# A nanobody against a FeS cluster biogenesis domain-containing protein

The target is a FeS cluster biogenesis domain-containing protein from Lactobacillales.

Target sequence: MDLHITPTAAARFPEGHDLYILTSNDGSNQFSSAAGCCMIGERFLITPIDEPLDPYNELVSSNQFTFFTSTYDQMFLTGHLILDVHPTSGTLILKNESGYLDTNLLLESSPQLKQTNA

Starting nanobody, numbered sequentially rather than by an antibody scheme: QVQLVESGGGLVQAGGSLRLSCAASGRTSSILLMAWFRQAPGKEREFVAAVNRDGLTNYADSVKGRFTISRDNAKNTVFLQMNSLKPEDTAVYYCAALVRPASFTRAGYWNYWGQGTQVTVSS

Modelled complex:
């Protein structure tokens, strides 16, 4: 699978970062605490990182920046992904050939502390 | 709406093999993942294996190397090939379908379920 970031979506990215993680926002990792049962959006998040971070060892081929994901996240991240800005709501959206994967993707503006979580 | 129908369960001796099938019908274009779960008496339903649309798989540690989940290219049918079966594999096996991203190893987030098929492994 690959990721295309539209120019409008790319403008939302913080300056000074080139290395990012794309991961699930479901409480299964150190960047999230959300359980996804009732949320329509906020299924995924993108966060900058300063150095490679386990278990995010899977390179995502993208037109901008360097993205990594995990083998867990690859279960959902399929096909030709597009990261775009919704023309009406202004939220970040993630979609593939089958439709929307996320209608309000979270983009973090700064790296977080690296911790093992539950 | 998605309907799931399992088949292929039965009684087998330890070390033997079984192949389970799950046919999906209805609005199958919405399915992100298909999986097998199992439930032994007195235990919670546990994750066994999942497959996505591209054929990428994920397995519980207890079955890795012995079980293989696969998908028919032309059909909405998923298989579980179970080899080197142990008495501990005895359970009702459920097919499941997930239509939105969620923690896929937890049964409570799966949207659609089959009726289950009994697998009994005798020692």
């Amino acid at each position: 699978m690959d990721l295309h970031i539209t120019p409008t979506a790319a403008a939302r990215f913080p300056e000074g970062h080139d290395l990012y993680i794309l991961t699930s926002n479901d409480g299964s990792n150190q960047f999230s605490s959300a359980a996804g049962c009732c949320m329509i959006g906020e299924r995924f998040l993108i966060t900058p990182i300063d150095e490679p971070l386990d278990p995010y060892n899977e390179l995502v081929s993208s037109n901008q920046f360097t993205f990594f994901t995990s083998t867990y996240d690859q279960m959902f991240l399929t096909g030709h992904l597009i990261l775009d800005v919704h023309p009406t709501s202004g939220t970040l959206i993630l979609k593939n050939e089958s439709g929307y994967l996320d209608t309000n993707l979270l983009l973090e503006s700064s790296p977080q502390l690296k911790q093992t979580n539950a | 709406q998605v309907q799931l129908v399992e088949s292929g369960g039965g009684l087998v001796q330890a070390g033997g093999s079984l192949r389970l099938s799950c046919a999906a019908s209805g609005r199958t274009s919405s399915i992100l993942l298909m999986a097998w779960f199992r439930q032994a008496p007195g235990k919670e339903r546990e994750f066994v294996a999942a497959v996505n649309r591209d054929g990428l798989t994920n397995y519980a540690d207890s079955v890795k190397g012995r079980f293989t989940i696969s998908r028919d290219n032309a059909k909405n049918t998923v298989f579980l090939q179970m080899n080197s079966l142990k008495p501990e594999d005895t359970a009702v096996y459920y097919c499941a379908a997930l239509v939105r991203p969620a923690s896929f190893t937890r049964a409570g987030y799966w949207n659609y379920w089959g009726q289950g098929t009994q697998v009994t492994v005798s020692s």

All structures and binding effects described here are computed predictions, not laboratory measurements.

## The binder's CDR2 and CDR3 loops

Q: Binder T57 grazes target M75, while binder Y109 rests against target C37. What does T57M+Y109L do?

A: The pair is predicted to diminish binding, so the starting design remains the baseline, the best design so far. No reliable binding arrangement emerges. Losing the aromatic ring beside C37 may matter, but this trial cannot separate the mutations.

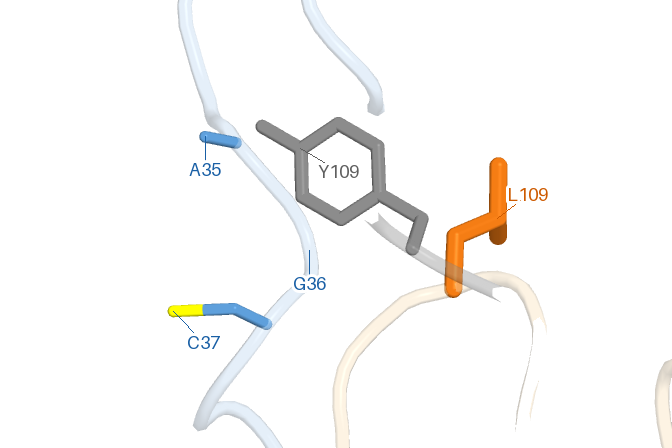
Y109L laid onto the baseline pose near target A35, G36 and C37, with the old side chain gray, the new one orange and target residues blue. Only one of the repeated predictions is pictured each time, with dashes for its possible hydrogen bonds; the description keeps to bonds found in a majority of the models.

Q: Binder S103 in CDR3 lightly brushes target D26 and Y72. What happens when S103G removes its side chain?

A: The calculation disfavors it and cannot place the binder with confidence. Glycine may make the loop too flexible to hold its shape.

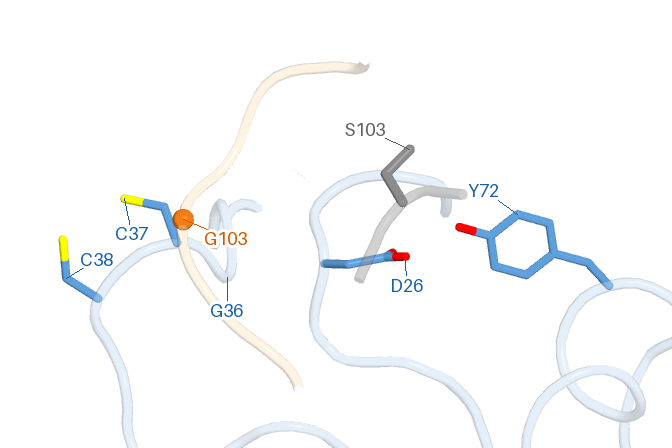
S103G laid onto the baseline pose near target D26, C37, C38 and Y72.

Q: T57V swaps a hydroxyl for a methyl group where the binder skims target M75. Does that matter?

A: Predicted binding is essentially unchanged, and the baseline keeps T57. Valine skims M75 just as lightly, suggesting that the hydroxyl contributes little.

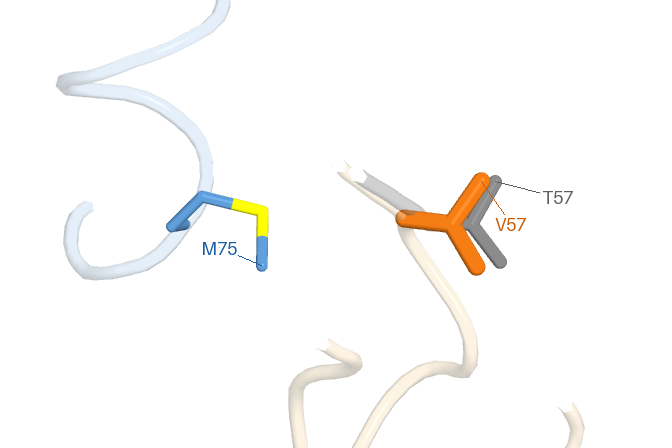
T57V beside target M75.

## Around target M75 and F76

Q: Binder N52 in CDR2 hydrogen-bonds to the backbone of target Q74 and M75 and lies against M75. How does the smaller polar residue in N52S fare?

A: It is computed to be unfavorable, leaving the binder's position uncertain. Serine can form hydrogen bonds, but it may lack the reach and geometry of the asparagine amide.

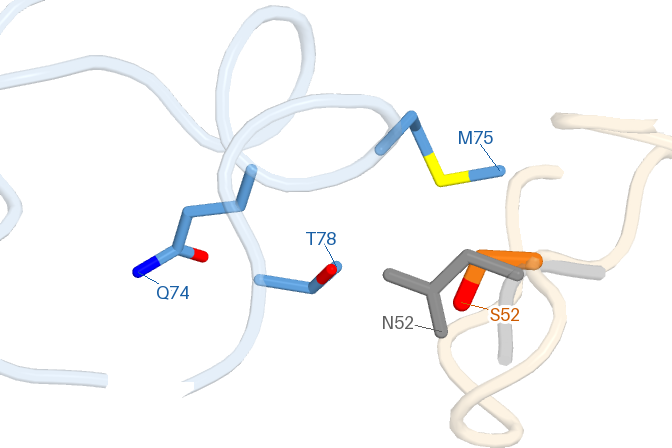
N52S near target Q74, M75 and T78.

Q: Target F76 is brushed by binder L32 in CDR1 and contacted more fully by binder L98 in CDR3. What if L32F+L98W makes both aromatic?

A: This combination is disfavored by the calculation, and no convincing complex forms. The rings may crowd F76 or the binder's own loops, though either mutation could be responsible.

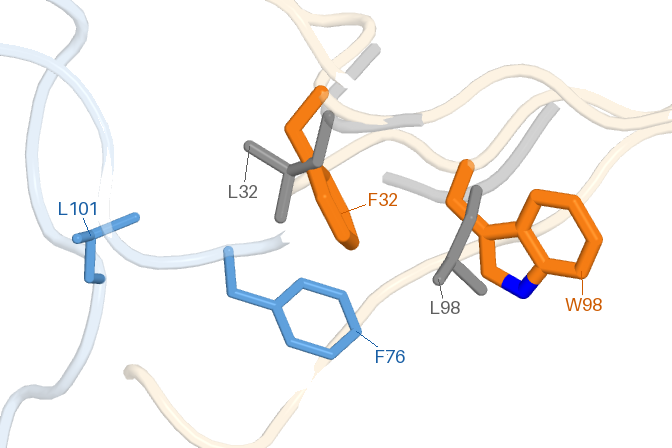
L32F+L98W laid onto the baseline pose near target F76 and L101.

Q: Binder N52 bonds to the backbone of target Q74 and M75, and binder L56 nestles against the same residues. What comes of N52Q+L56R?

A: Binding is predicted to diminish, with no dependable pose. Glutamine may push the amide out of register, while arginine puts a charge where a compact nonpolar group sat. Their separate effects are unknown.

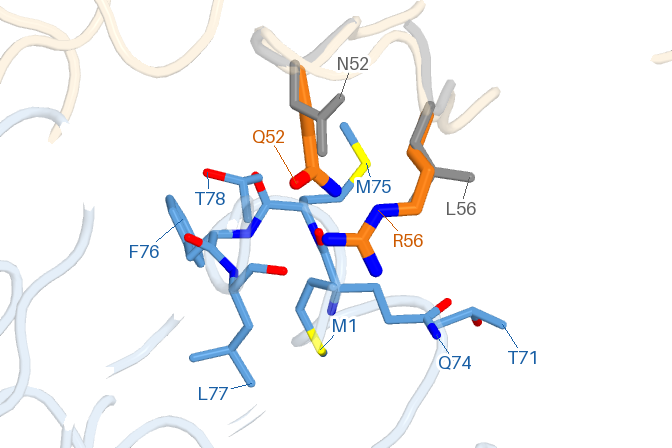
N52Q+L56R laid onto the baseline pose near target Q74, M75, F76 and T78.

Q: N52F+S103K replaces both the binder's amide at the backbone of target Q74 and M75 and its serine grazing target D26 and Y72. Which way does this trial go?

A: The pair is computed to be unfavorable, and the binder finds no clear placement. A phenylalanine side chain cannot make those hydrogen bonds, which could explain the result whatever lysine does.

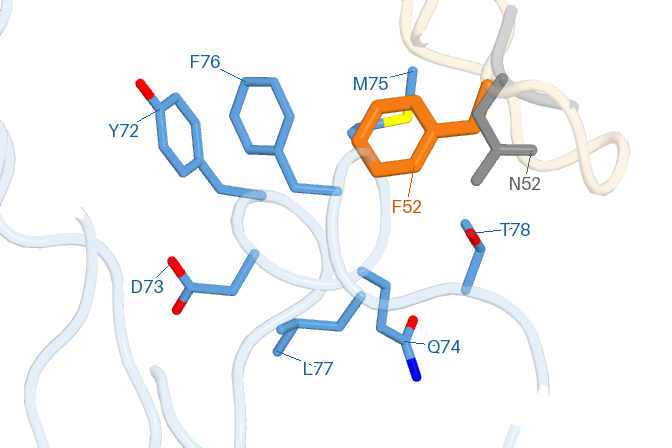
N52F laid onto the baseline pose beside target residues Y72 through T78.

Q: Binder T57 only skims target M75, whereas its neighbor N58 leans on it. What is the effect of T57A+N58F?

A: It is predicted to boost binding, and both mutations enter the baseline. A57 still skims M75, while F58 lies against both target Y72 and M75. Elsewhere, binder S103 settles against target D26, and binder D54 and R100 lose their packing with target T78 and R43, respectively. A ring plausibly suits the tyrosine and methionine surface better than an amide does, although F58 is not tested apart from A57.

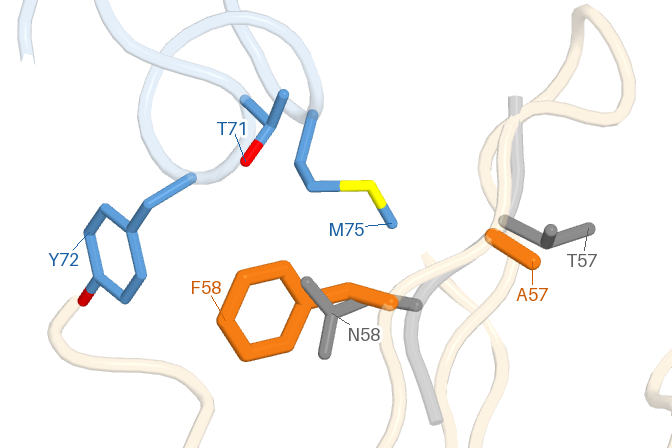
T57A+N58F near target T71, Y72 and M75.

Q: Binder L33 in CDR1 sits against target M75 and F76, while binder V99 in CDR3 has no consistent target contact. How does L33F+V99H compare with the baseline?

A: The calculation favors it, and both mutations carry forward. F33 contacts the same residues, and H99 still has no steady target partner. Binder S103 trades its packing on target D26 for a hydrogen bond to target Y72, and binder L98 loses its packing on F76. The larger ring may cover the nonpolar patch more fully, but H99 could also help by shaping CDR3.

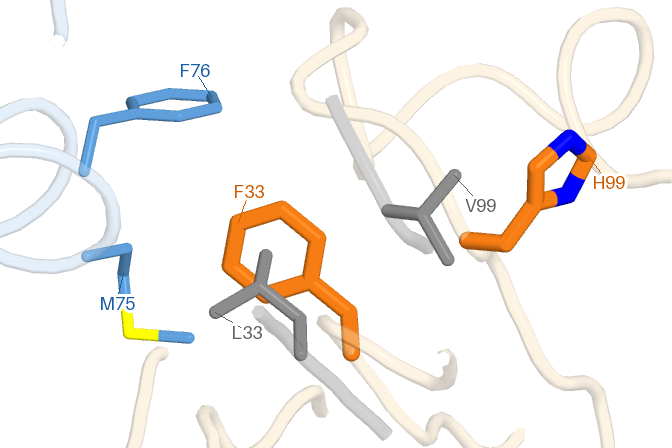
L33F+V99H with target M75 and F76.

Q: Binder F33 now covers target M75 and F76, and binder L56 meets target Q74 and M75. What follows from F33L+L56P?

A: The pair is predicted to diminish binding. L33 keeps the same partners, but P56 only grazes target Q74, M75 and T78. Binder N52 loses its packing on M75, and binder S103 gives up its bond to target Y72 to rest on target D26. Binder L32 now meets F76, and binder R100 approaches the like-charged target R43. Proline may distort CDR2, although the reversion at position 33 could share the cost.

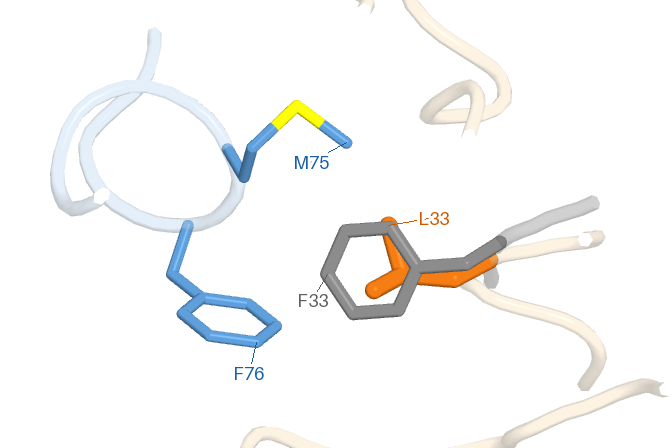
F33L beside target M75 and F76.

Q: Suppose only binder L56 changes, where it rests on target Q74 and M75. What does L56Y do?

A: It is strongly disfavored by the calculation, which yields no trustworthy pose. This spot may need leucine's particular size and shape, which a long, flat ring cannot reproduce.

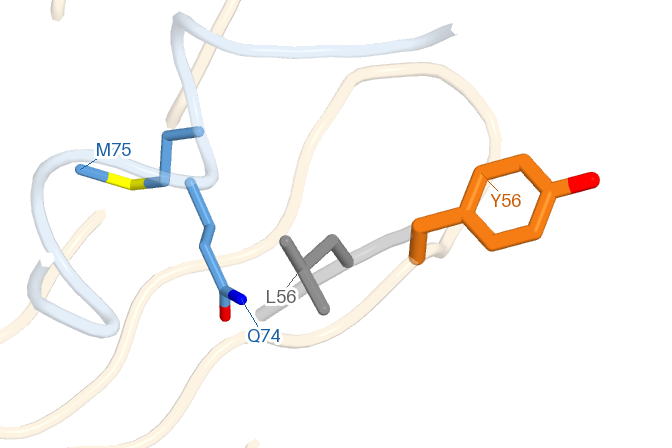
L56Y beside target Q74 and M75.

## Around target Y72 and M75

Q: Binder T105 in CDR3 presses against target Y72. What is the effect of removing just a methyl group with T105S?

A: Binding is predicted to diminish sharply, and the binder's placement becomes uncertain. Threonine's branch may support both the Y72 contact and the loop's shape, but the contact alone does not explain so large an effect.

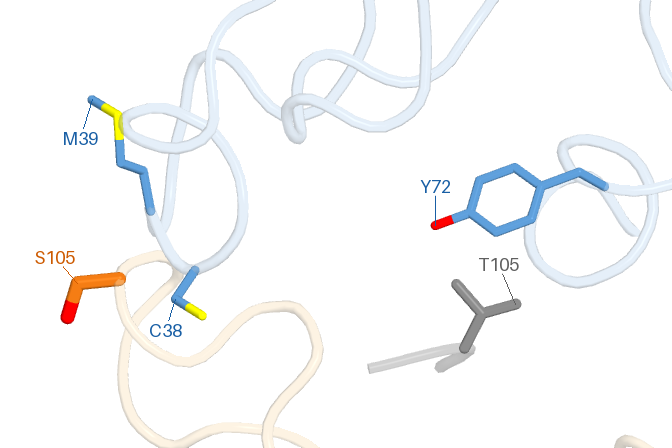
T105S laid onto the baseline pose near target C38, M39 and Y72.

Q: Binder F33 lies over target M75 and F76, and binder S103 hydrogen-bonds to target Y72. How does F33M+S103A fare?

A: It is computed to be highly unfavorable, with no well-defined complex. Methionine replaces a rigid ring with a flexible chain, and alanine removes the bonding hydroxyl. Either loss could be decisive.

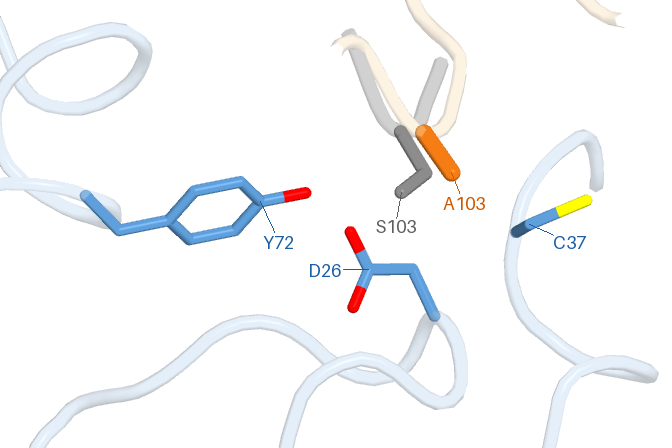
S103A laid onto the baseline pose near target D26, C37 and Y72.

Q: In this baseline, binder N52 touches target M75 and hydrogen-bonds to its backbone. What happens with N52R, which offers a longer, charged hydrogen-bond donor?

A: The calculation disfavors it. The binder adopts a different pose in which R52 has no lasting target contact. Arginine probably cannot fit where the short amide meets the backbone.

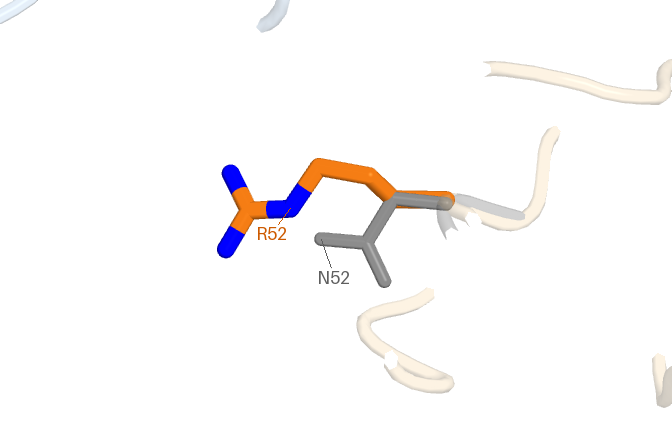
N52R, with the baseline binder laid onto the variant's pose and no target residues drawn.

Q: Binder N52 bonds to the backbone of target M75, a residue that binder A57 merely brushes. What if N52L+A57V puts branched nonpolar side chains at both positions?

A: Together they are predicted to diminish binding greatly, and no reliable pose remains. Since valine at position 57 makes little difference in the starting design, N52L is the likelier cause. Leucine is close to asparagine in size but lacks its hydrogen-bonding amide.

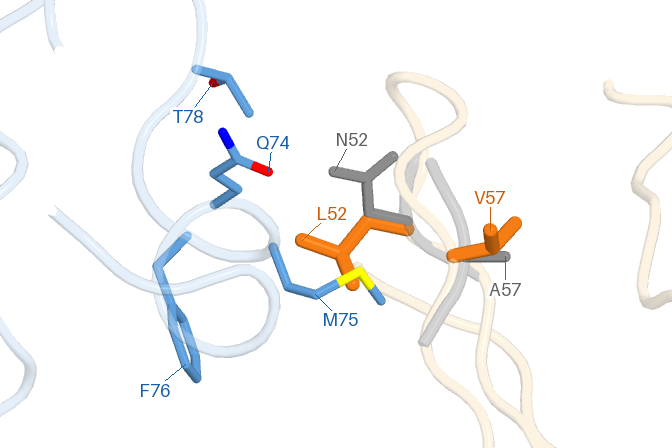
N52L+A57V laid onto the baseline pose near target Q74, M75, F76 and T78.

Q: Binder F58 now spans target T71, Y72 and M75. What does F58K do there?

A: The mutation is computed to be strongly unfavorable, leaving no credible placement. Lysine's thin, charged chain is probably a poor substitute for a broad ring on this largely nonpolar surface.

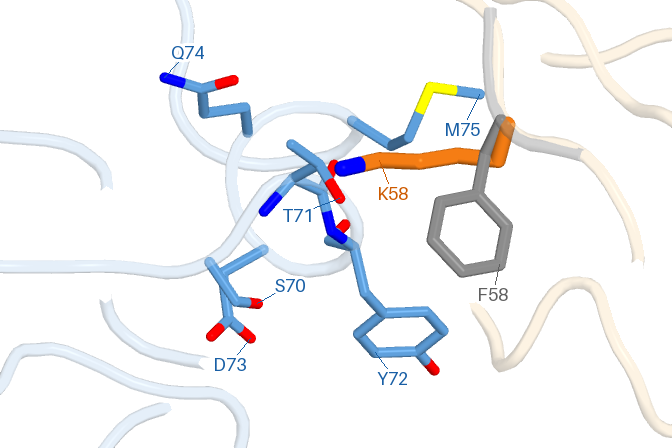
F58K laid onto the baseline pose beside target residues S70 through M75.

Q: Binder L56 contacts target Q74 and M75, and binder F58 contacts target T71, Y72 and M75. What happens when L56F+F58T moves the ring from one position to the other?

A: The calculation heavily disfavors the move and settles on no clear pose. As with L56Y and F58K, the result suggests that a ring suits position 58 but not 56, though this trial cannot apportion the loss.

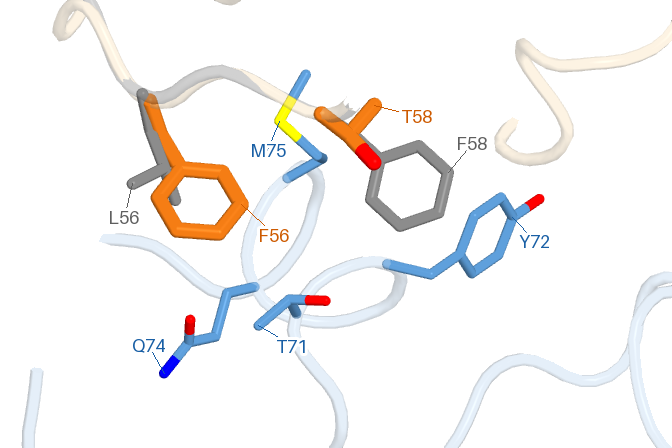
L56F+F58T laid onto the baseline pose near target T71, Y72, Q74 and M75.

Q: Binder S103 makes a hydrogen bond to target Y72. What comes of the much longer, positively charged side chain in S103R?

A: It is predicted to boost binding and joins the baseline. R103 lies against target D26 and S28 and hydrogen-bonds to the backbone of target G27 and N117. Its length probably brings its donors to loop backbone that serine cannot reach, and acidic D26 may welcome the charge.

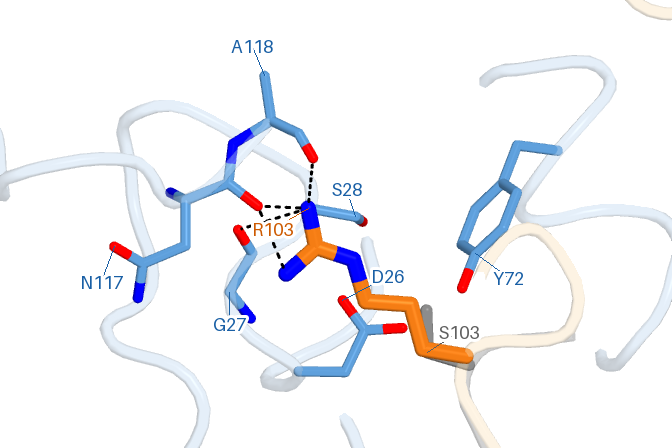
S103R near target D26, G27, S28, Y72, N117 and A118.

## The interface as a whole

The best design carries L33F+T57A+N58F+V99H+S103R. It is strongly favored over the start by the calculation, and its modelled interface is moderately confident.

Final sequence: QVQLVESGGGLVQAGGSLRLSCAASGRTSSILFMAWFRQAPGKEREFVAAVNRDGLAFYADSVKGRFTISRDNAKNTVFLQMNSLKPEDTAVYYCAALHRPARFTRAGYWNYWGQGTQVTVSS

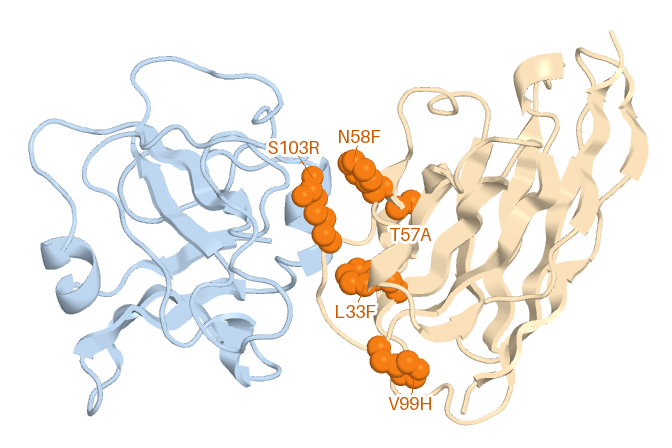
The final complex, with the target pale blue, the binder pale orange and side chains that differ from the start shown as orange spheres.

The predictions favor a binder that covers the target's helical patch at Y72, M75 and F76 with nonpolar side chains. In the binder, that means aromatic rings at 33 and 58, leucine at 56, and the unchanged P101 and F104. The benefit of each new ring is inferred, since they arrive alongside A57 and H99.

Among the binder's polar residues, the predictions favor a short amide at 52 to meet the backbone of target M75, a long arginine at 103 to reach target G27 and N117, and threonine over serine at 105. Binder R100 and Y109 contact target C38 and C37, respectively, and binder R106 bonds to the backbone of target N117, though none of these is tested alone.

The calculation disfavors every variant that replaces binder N52, L56 or F58, as well as glycine at 103 and paired aromatics at 32 and 98. It therefore argues against adding bulk or charge indiscriminately: arginine is favored at 103, where it reaches the target's loops, but disfavored at 52, where a short amide appears to fit closely against the helix.